# Substitutions in an antibody Fv against an archaeal MJ1316 domain protein

The target was the archaeal MJ1316 RNA cyclic group end recognition domain-containing protein.

Target sequence: MISCLNILNRIRHDKNLNKEEYLIYYLDNIDKRLIEIKFNEVKEISKNFISLEDKEIPIHRIKEIRRKEELIWKR

Starting Fv, with heavy (HC) and light (LC) chains each numbered sequentially: VH: QVQLQESGPGLVKPSQTLSLSCTVSGGSDPNSVYSDSWIRQYPGKGLEWIGYILNEEYTNYNPSLKSRITISQHTSENQFSLKLNSVTVADTAVYYCARRLFDLTRETYTEIWGQGTMVTVSS VL: QSVLTQPPSASGSPGQSVTISCTGTSSKVGPGGYFSWYQHHPGKAPKLIISENTKRPSGVPDRFSGSKSGNTASLTVSGLQAEDEAEYYCSSRGIGYVVVFGGGTKLTVL

Predicted starting complex, target first:
């Protein structure tokens, strides 16, 4: 079974993919709501975090990866 | 090429649990993400989605059936199953299993269905 | 939640084109919705013939084409052949990523 981190790295490193079609959803601890991130906003991916321009999101808070209107991964 | 085959009893009595399995054969694609689904077709009617399981972890069920459904994948990716509790004659249908694959490299979908198995609920 | 409406039947003569419609009712199938189409010959496995409104999986003849305008998806079968006589279902995702099928269209080749 392919992991969340593996999927994220596959999307990041394949320059032929339409990255703008991929959305990441993470759980906001304060509001308890899912927050949408467009894959193009991701600057770095590490074992434990994804990095945006102004913050880092722990991988364990990522709940969904979606392409267009279809789930690719969800916990 | 990938093939799916449903198996299970053709006749189930009312109030019992319907148990079906789907065997997947013909290889695998390590570059694909997949979901495994159950779908049914009532006699003379259209298709009704029962549910799917994604990534061996996330299940999603038809809200009208949710309280009665369990879909499971086995540790090997060769088989998945449906349990439908407390059946009535209204559950008489042809039951299909299906696998939907998304190729992360090519960004394409493939979907393979079984031929279906008729399940009759009758005393 | 979501309802996909198809005509119950359609027909055409060999060599002609037939278009089958599929209309969503206001859920996730709005302007951003993505539709799939399935062909089902009774007694056989259903077959995915269109995904993402317009894409044909490998092995599907190019005489099958899909399109979408607003909440309505369309399947067009051109150069109609006898083996195209089948049931056709549209499908899309509803709220919560549930799967919704249309009621199906029986295509008759005259």
């Amino acid at each position: 079974m392919i992991s969340c981190l593996n999927i994220l790295n596959r999307i990041r490193h394949d320059k032929n993919l339409n990255k703008e079609e991929y959305l990441i959803y993470y759980l906001d601890n304060i509001d308890k709501r899912l927050i949408e991130i467009k894959f193009n906003e991701v600057k770095e991916i590490s074992k434990n975090f994804i990095s945006l321009e102004d913050k880092e999101i722990p991988i364990h808070r990522i709940k969904e990866i979606r392409r267009k209107e279809e789930l690719i991964w969800k916990r | 090429q990938v093939q799916l085959q449903e198996s299970g009893p053709g006749l189930v009595k009312p109030s019992q649990t319907l148990s079906l399995s789907c065997t997947v054969s013909g290889g695998s694609d390590p570059n694909s993400v997949y979901s495994d689904s159950w779908i049914r077709q009532y006699p003379g009617k259209g298709l009704e989605w029962i549910g799917y399981i994604l990534n061996e972890e996330y299940t999603n069920y038809n809200p009208s059936l949710k309280s009665r459904i369990t879909i499971s994948q086995h540790t090997s990716e060769n088989q998945f199953s449906l349990k439908l509790n407390s059946v009535t004659v209204a559950d008489t249908a042809v039951y299909y299993c299906a696998r939907r694959l998304f190729d992360l490299t090519r960004e394409t979908y493939t979907e393979i269905w079984g031929q279906g198995t008729m399940v009759t609920v009758s005393s | 939640q979501s309802v996909l409406t198809q005509p119950p039947s359609a027909s055409g003569s060999p060599g002609q084109s037939v278009t089958i419609s599929c209309t969503g009712t206001s859920s996730k199938v709005g302007p951003g919705g993505y539709f799939s189409w399935y062909q089902h010959h009774p007694g056989k496995a259903p077959k995915l013939i269109i995904s993402e409104n317009t894409k044909r999986p490998s092995g599907v003849p190019d005489r099958f084409s899909g399109s979408k305008s607003g909440n309505t998806a369309s399947l067009t079968v051109s150069g109609l052949q006898a083996e195209d006589e089948a049931e056709y279902y549209c499908s899309s995702r509803g709220i919560g990523y549930v799967v919704v099928f249309g009621g199906g269209t029986k295509l008759t080749v005259l």

All structures and binding outcomes were predicted from models of the interface, and none was measured.

## Candidate 1

Asparagine was introduced in place of HC Glu107, which touched target Leu17, hydrogen-bonded to Asn18 and Tyr22, and lay near the like-charged Glu21. The variant was predicted to lose much affinity. Asn107 bonded to target Arg67 instead, which apparently could not, by itself, offset the lost hydrogen bonds.

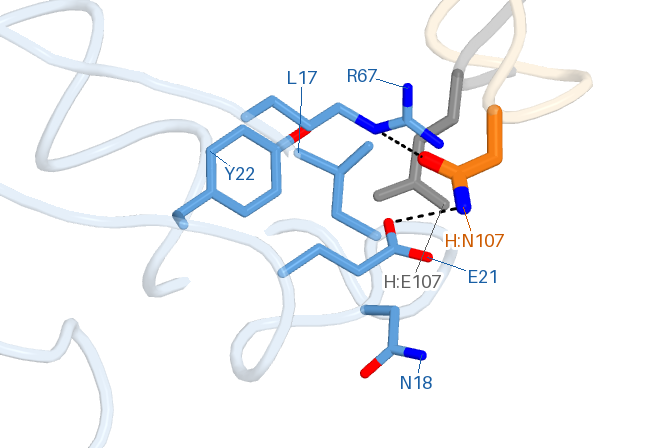
Asparagine (orange) in place of HC Glu107 (gray), with target Leu17, Asn18, Glu21, Tyr22 and Arg67 (blue). The close-ups each come from a single predicted structure, whose polar contacts are dashed; the text goes by what most predictions agree on, which may be fewer bonds.

## Candidate 2

Isoleucine was tested in place of HC Leu104, which rested against target Arg10. Predicted binding was essentially unaffected, and the starting design was retained. Ile104 kept the contact, consistent with its similar size and hydrophobicity.

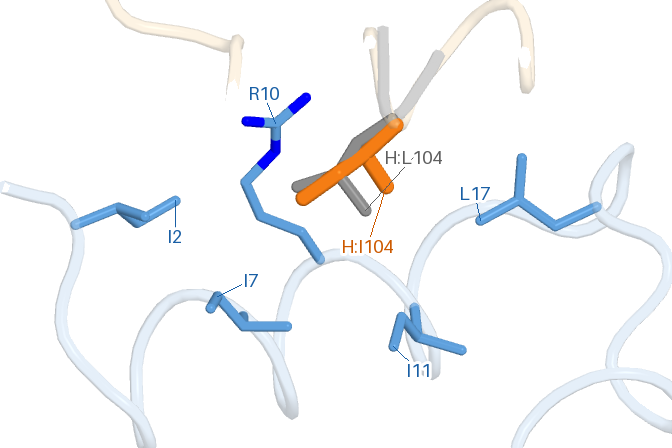
Isoleucine in place of HC Leu104, with target Ile7, Arg10 and Leu17.

## Candidate 3

Phenylalanine was placed at HC Ser32, a CDR-H1 position with no stable target contact. The model suggested a looser binder than the running best. The ring only grazed target Ile2, and LC Tyr34 lost contact with target Glu69. In this background, the added bulk seemingly found nowhere to settle.

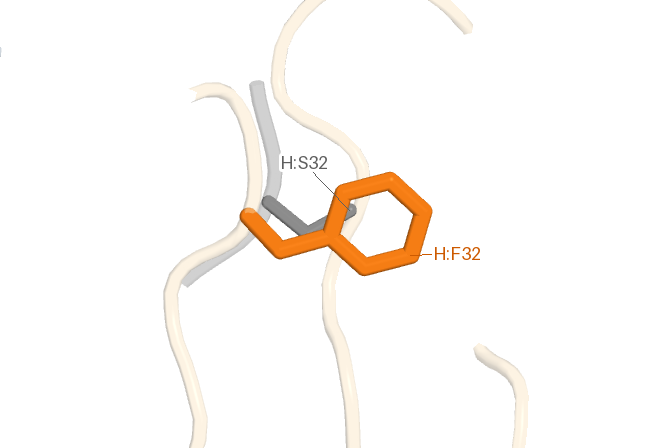
Phenylalanine in place of HC Ser32.

## Candidate 4

This candidate carried proline in place of HC Leu104, lysine in place of HC Tyr109 and arginine in place of LC Tyr34. The original residues touched target Arg10, Glu70 and the Lys68–Glu69 pair, respectively. The combination was computed to be strongly detrimental to binding. No reliable pose emerged, so contacts could not explain the loss.

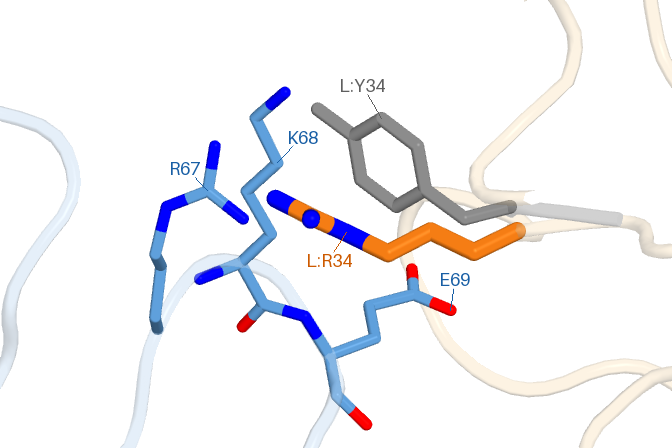
Arginine in place of LC Tyr34, overlaid on the earlier pose, with target Arg67, Lys68 and Glu69.

## Candidate 5

Leucine was introduced in place of HC Tyr58, which lay against target Leu71 and Lys74. Predicted affinity fell sharply. Leu58 made no lasting contact, and the binder shifted: HC Asn31 bonded to the target Lys74 backbone, while HC Leu54 and Asn55 left target Trp73. The aromatic ring had probably helped to seat CDR-H2.

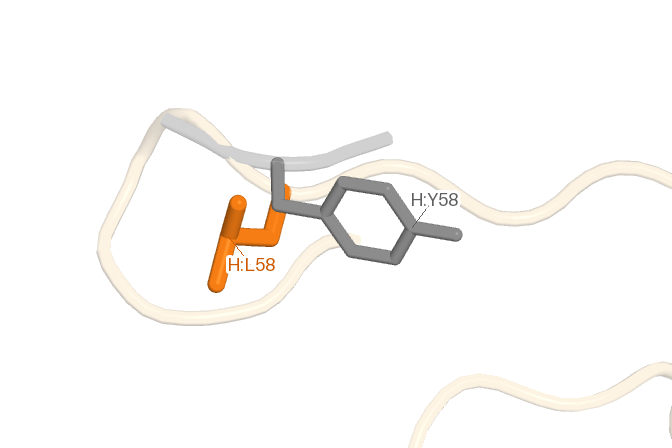
Leucine in place of HC Tyr58, with the earlier binder overlaid on the new pose.

## Candidate 6

Histidine was tested in place of HC Arg100, a CDR-H3 residue salt-bridged to target Glu70. The result was much poorer predicted binding, with no dependable pose. Histidine, shorter and mostly uncharged, presumably could not sustain the ion pair.

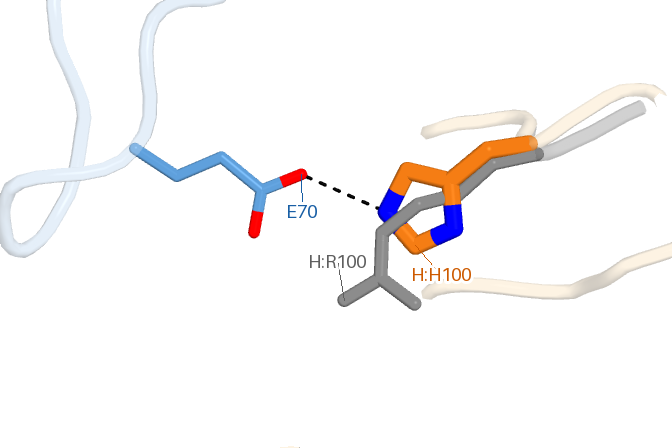
Histidine in place of HC Arg100, with target Glu70.

## Candidate 7

This candidate combined tryptophan in place of HC Asn31, arginine in place of LC Gly33 and proline in place of LC Tyr97. Asn31 had hydrogen-bonded to target Arg10, and Gly33 had no regular partner. Tyr97 had bonded to target Glu64 and touched Arg66 and Leu71.

Together, the substitutions were expected to loosen binding. Trp31 contacted target Ile2, Asn6 and Arg10, but Arg33 only brushed Glu69 and Pro97 had no stable contact. Losing the CDR-L3 ring may have mattered, although its effect was not isolated.

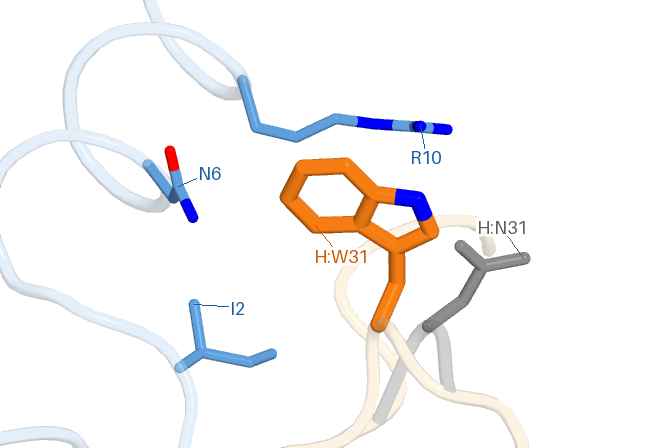
Tryptophan in place of HC Asn31, with target Ile2, Asn6 and Arg10.

## Candidate 8

Phenylalanine in place of HC Ser32 and asparagine in place of HC Glu107 were combined with phenylalanine in place of LC Tyr97. Ser32 had no stable contact, Glu107 engaged target Leu17, Asn18 and Tyr22, and Tyr97 engaged target Glu64, Arg66 and Leu71.

The set was predicted to benefit binding and became the running best. HC Phe32 now nestled among target Ile7, Arg10, Ile11, Leu17 and Tyr22. HC Tyr109 and the HC Asn107 backbone bonded to target Arg67, while LC Phe97 lay against target Arg66, Glu69, Glu70 and Leu71.

Both HC substitutions had been unfavorable alone. Removing Glu107 may have freed the surface around Leu17 and Tyr22 for Phe32, whose burial then compensated for the lost hydrogen bonds. The contribution of Phe97 could not be separated.

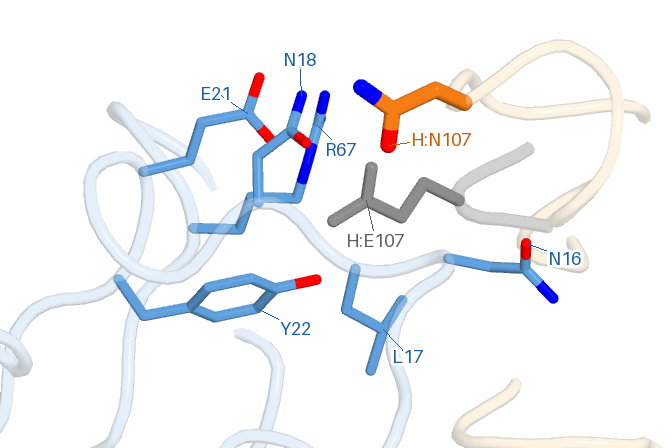
Asparagine in place of HC Glu107, with target Leu17, Asn18, Tyr22 and Arg67.

## Candidate 9

CDR-H3 received asparagine in place of HC Arg100, isoleucine in place of HC Leu104 and histidine in place of HC Tyr109. On the target, Arg100 had paired with Glu70, Leu104 had touched Asn16 and Leu17, and Tyr109 had engaged Arg67 and Glu70. The variant lost much of its predicted affinity and could not be placed reliably. Loss of the Glu70 salt bridge was a plausible contributor, as in candidate 6.

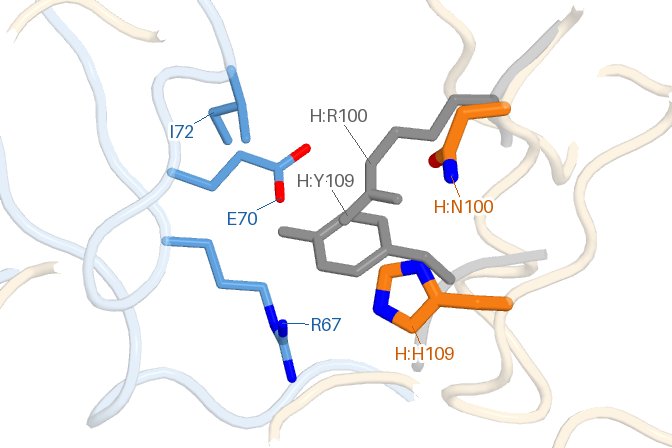
Histidine in place of HC Tyr109 and asparagine in place of HC Arg100, overlaid on the earlier pose, with target Arg67, Glu70 and Ile72.

## Candidate 10

This candidate carried alanine in place of HC Phe32, histidine in place of HC Tyr109 and arginine in place of LC Glu52. On the target, Phe32 had covered the patch around Ile7 and Leu17, Tyr109 had engaged Arg67 and Glu70, and Glu52 had salt-bridged Arg67 and Lys68.

Overall, computed binding was far poorer, and the pose was uncertain. Lost packing and a positive charge facing two basic residues could both have contributed.

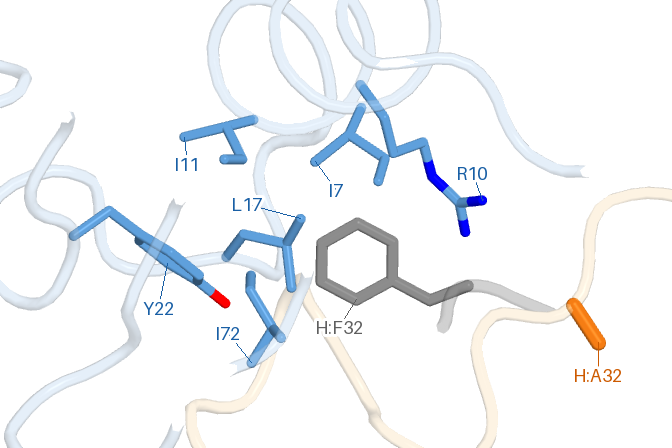
Alanine in place of HC Phe32, overlaid on the earlier pose, with target Ile7, Arg10, Ile11, Leu17 and Tyr22.

## Candidate 11

Glycine was introduced in place of HC Asn107, whose backbone bonded to target Arg67. Modeling indicated a much looser binder than the running best. The bond survived, but HC Phe32 lost contact with target Arg10 and Ile11. Local contacts did not explain so large a loss, although glycine's flexibility may have unsettled neighboring loops.

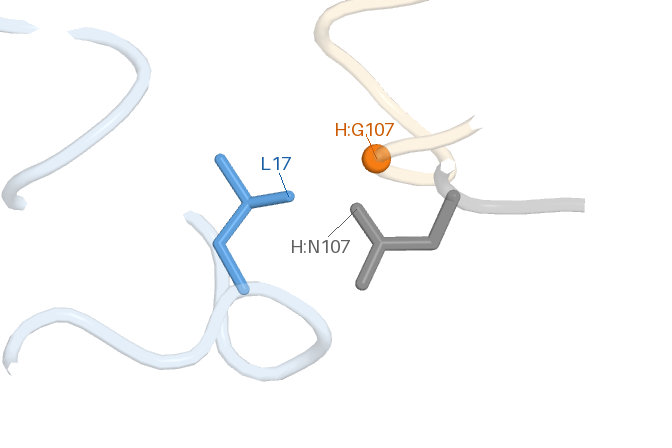
Glycine in place of HC Asn107, overlaid in the new pose, with target Leu17.

## Candidate 12

Tyrosine was tested in place of HC Leu54, which sat against target Leu71, Ile72 and Trp73. The substitution was predicted to be highly detrimental to binding. In a shifted pose, Tyr54 touched target Glu70 and bonded to the Leu71 backbone, while HC Phe32 parted from target Arg10 and Ile11. The larger ring probably did not fit where leucine had.

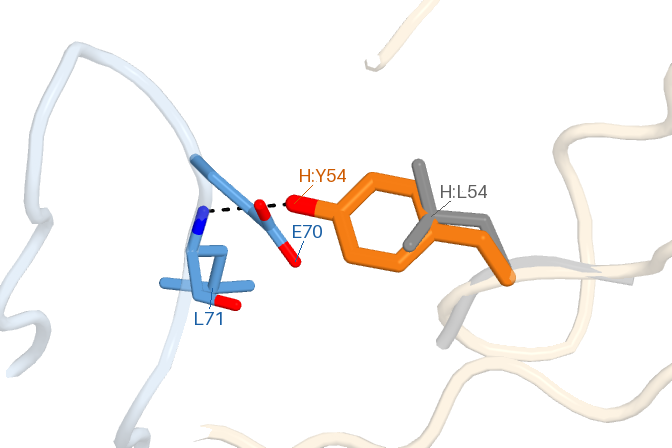
Tyrosine in place of HC Leu54, overlaid in the new pose, with target Glu70 and Leu71.

## Candidate 13

Serine was introduced in place of HC Glu56, which hydrogen-bonded to the backbone of target Met1. The variant gained predicted affinity and was carried forward. Ser56 rested against target Trp73, and HC Asn55 formed a backbone-to-backbone bond with target Ile2, although bonds to target Arg10, Ile72 and Arg67 were lost. The smaller residue may have let CDR-H2 settle beside the target's N-terminus.

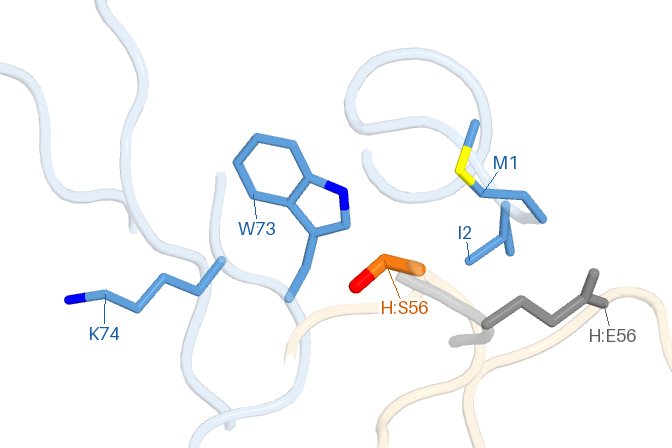
Serine in place of HC Glu56, overlaid in the new pose, with target Met1, Ile2, Trp73 and Lys74.

## Candidate 14

Aspartate was tested in place of HC Asn31, which by then only skimmed target Ile2 and Arg10. The outcome was improved predicted binding, and this became the running best. Asp31 formed a salt bridge and a backbone hydrogen bond with Arg10, suggesting a benefit from complementary charge at almost unchanged size.

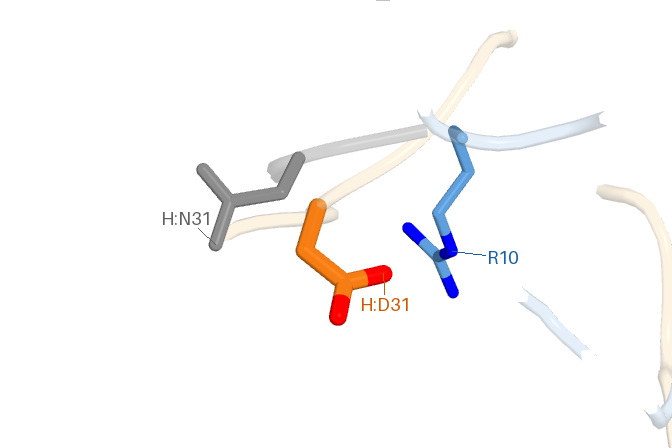
Aspartate in place of HC Asn31, with target Arg10.

## Candidate 15

Glycine was introduced in place of HC Glu57, which leaned on target Met1. The binder was expected to be neither appreciably tighter nor looser, and Glu57 was retained. Gly57 scarcely reached Met1, implying that this contact contributed little.

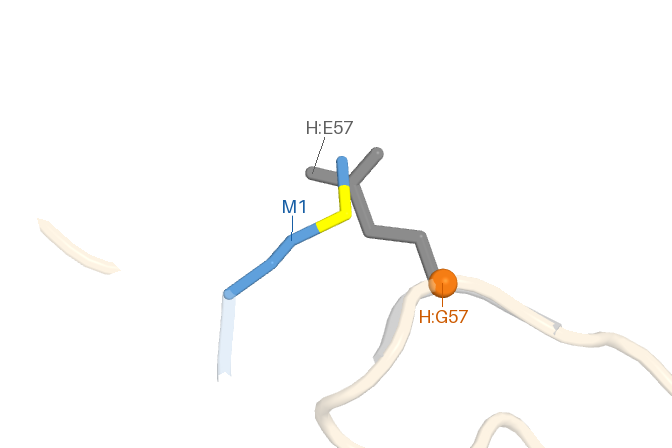
Glycine in place of HC Glu57, with target Met1.

## Candidate 16

Tyrosine was tested in place of HC Phe32, then in contact with target Ile7, Arg10 and Leu17. The substitution was about neutral for computed binding and was not adopted. Tyr32 kept Arg10 and Leu17, lost Ile7 and hydrogen-bonded to target Tyr22, apparently an even exchange.

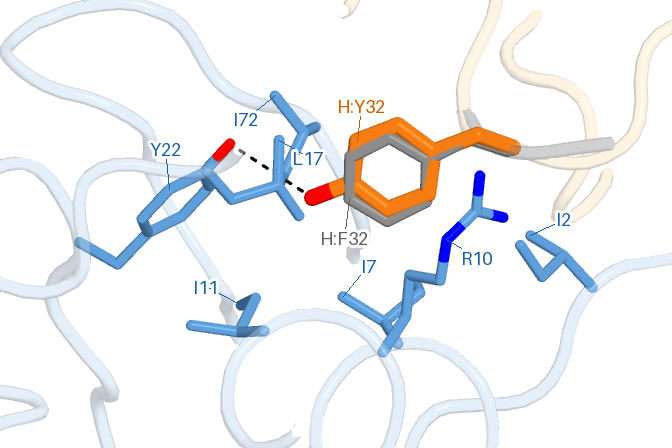
Tyrosine in place of HC Phe32, with target Ile7, Arg10, Leu17 and Tyr22.

## Candidate 17

This candidate combined methionine in place of HC Tyr52, tyrosine in place of HC Ser56 and phenylalanine in place of LC Tyr34. On the target, Tyr52 had grazed Leu71, Ser56 had touched Trp73, and Tyr34 had lain against Lys68 and Glu69.

The variant was predicted to lose considerable affinity. Met52 had no stable contact, while Phe34 kept both partners and added a backbone bond to Glu69. Tyr56 spread over target Met1, Ile2, Ile72 and Trp73 and bonded to the backbone from Ile72 to Lys74, but HC Asn55 lost its hold on Ile2. Bulk at position 56 may have displaced that pairing, though no substitution was tested alone.

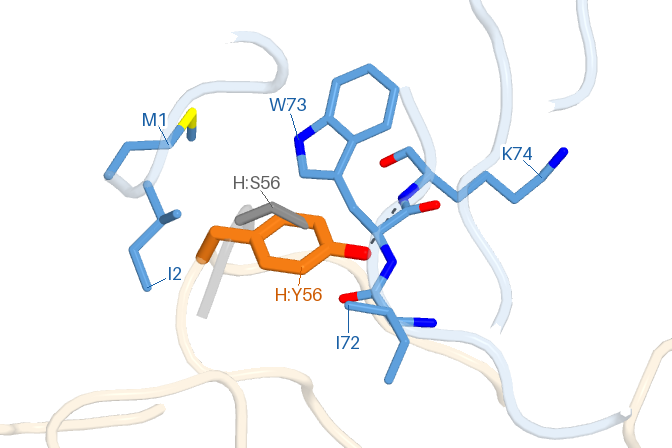
Tyrosine in place of HC Ser56, with target Met1, Ile2, Ile72, Trp73 and Lys74.

## Final design and target preferences

Candidate 14 was the best overall and was predicted to bind far better than the starting Fv. It had acquired HC Asp31, Phe32, Ser56 and Asn107, together with LC Phe97.

Final sequence: VH: QVQLQESGPGLVKPSQTLSLSCTVSGGSDPDFVYSDSWIRQYPGKGLEWIGYILNSEYTNYNPSLKSRITISQHTSENQFSLKLNSVTVADTAVYYCARRLFDLTRNTYTEIWGQGTMVTVSS VL: QSVLTQPPSASGSPGQSVTISCTGTSSKVGPGGYFSWYQHHPGKAPKLIISENTKRPSGVPDRFSGSKSGNTASLTVSGLQAEDEAEYYCSSRGIGFVVVFGGGTKLTVL

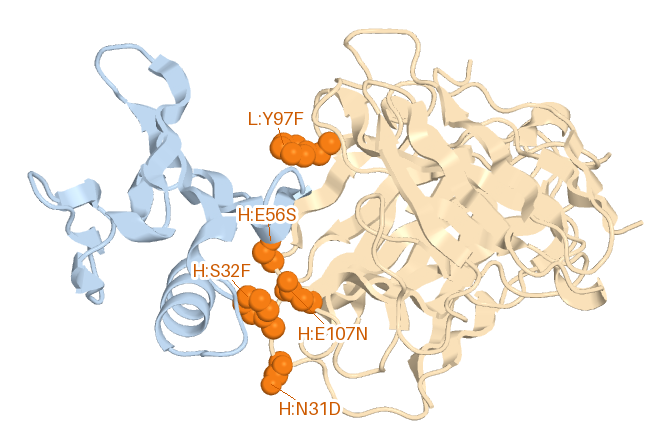
The final complex, with the target pale blue, the binder pale orange and side chains differing from the start as orange spheres.

The predictions favored complementary charges, most clearly arginine at HC 100 for target Glu70 and aspartate at HC 31 for target Arg10. LC Arg93 also paired with target Glu70, and LC Glu52 with target Arg67 and Lys68, although neither was varied alone.

Along the target strand from Glu70 to Lys74, the models preferred leucine at HC 54, tyrosine at HC 58 and a small serine at HC 56, with further aromatic packing from HC Tyr109 and LC Phe97. The hydrophobic patch around target Leu17 accepted phenylalanine or tyrosine at HC 32, but a ring was favored there only alongside HC Asn107 and LC Phe97. Substitutions that were unfavorable singly could therefore help in combination.

Isoleucine at HC 104 was tolerated in the starting design, as was glycine at HC 57 later. The predictions argued against removing the HC Arg100 charge, enlarging HC Leu54, removing the HC Tyr58 ring or placing glycine at HC 107.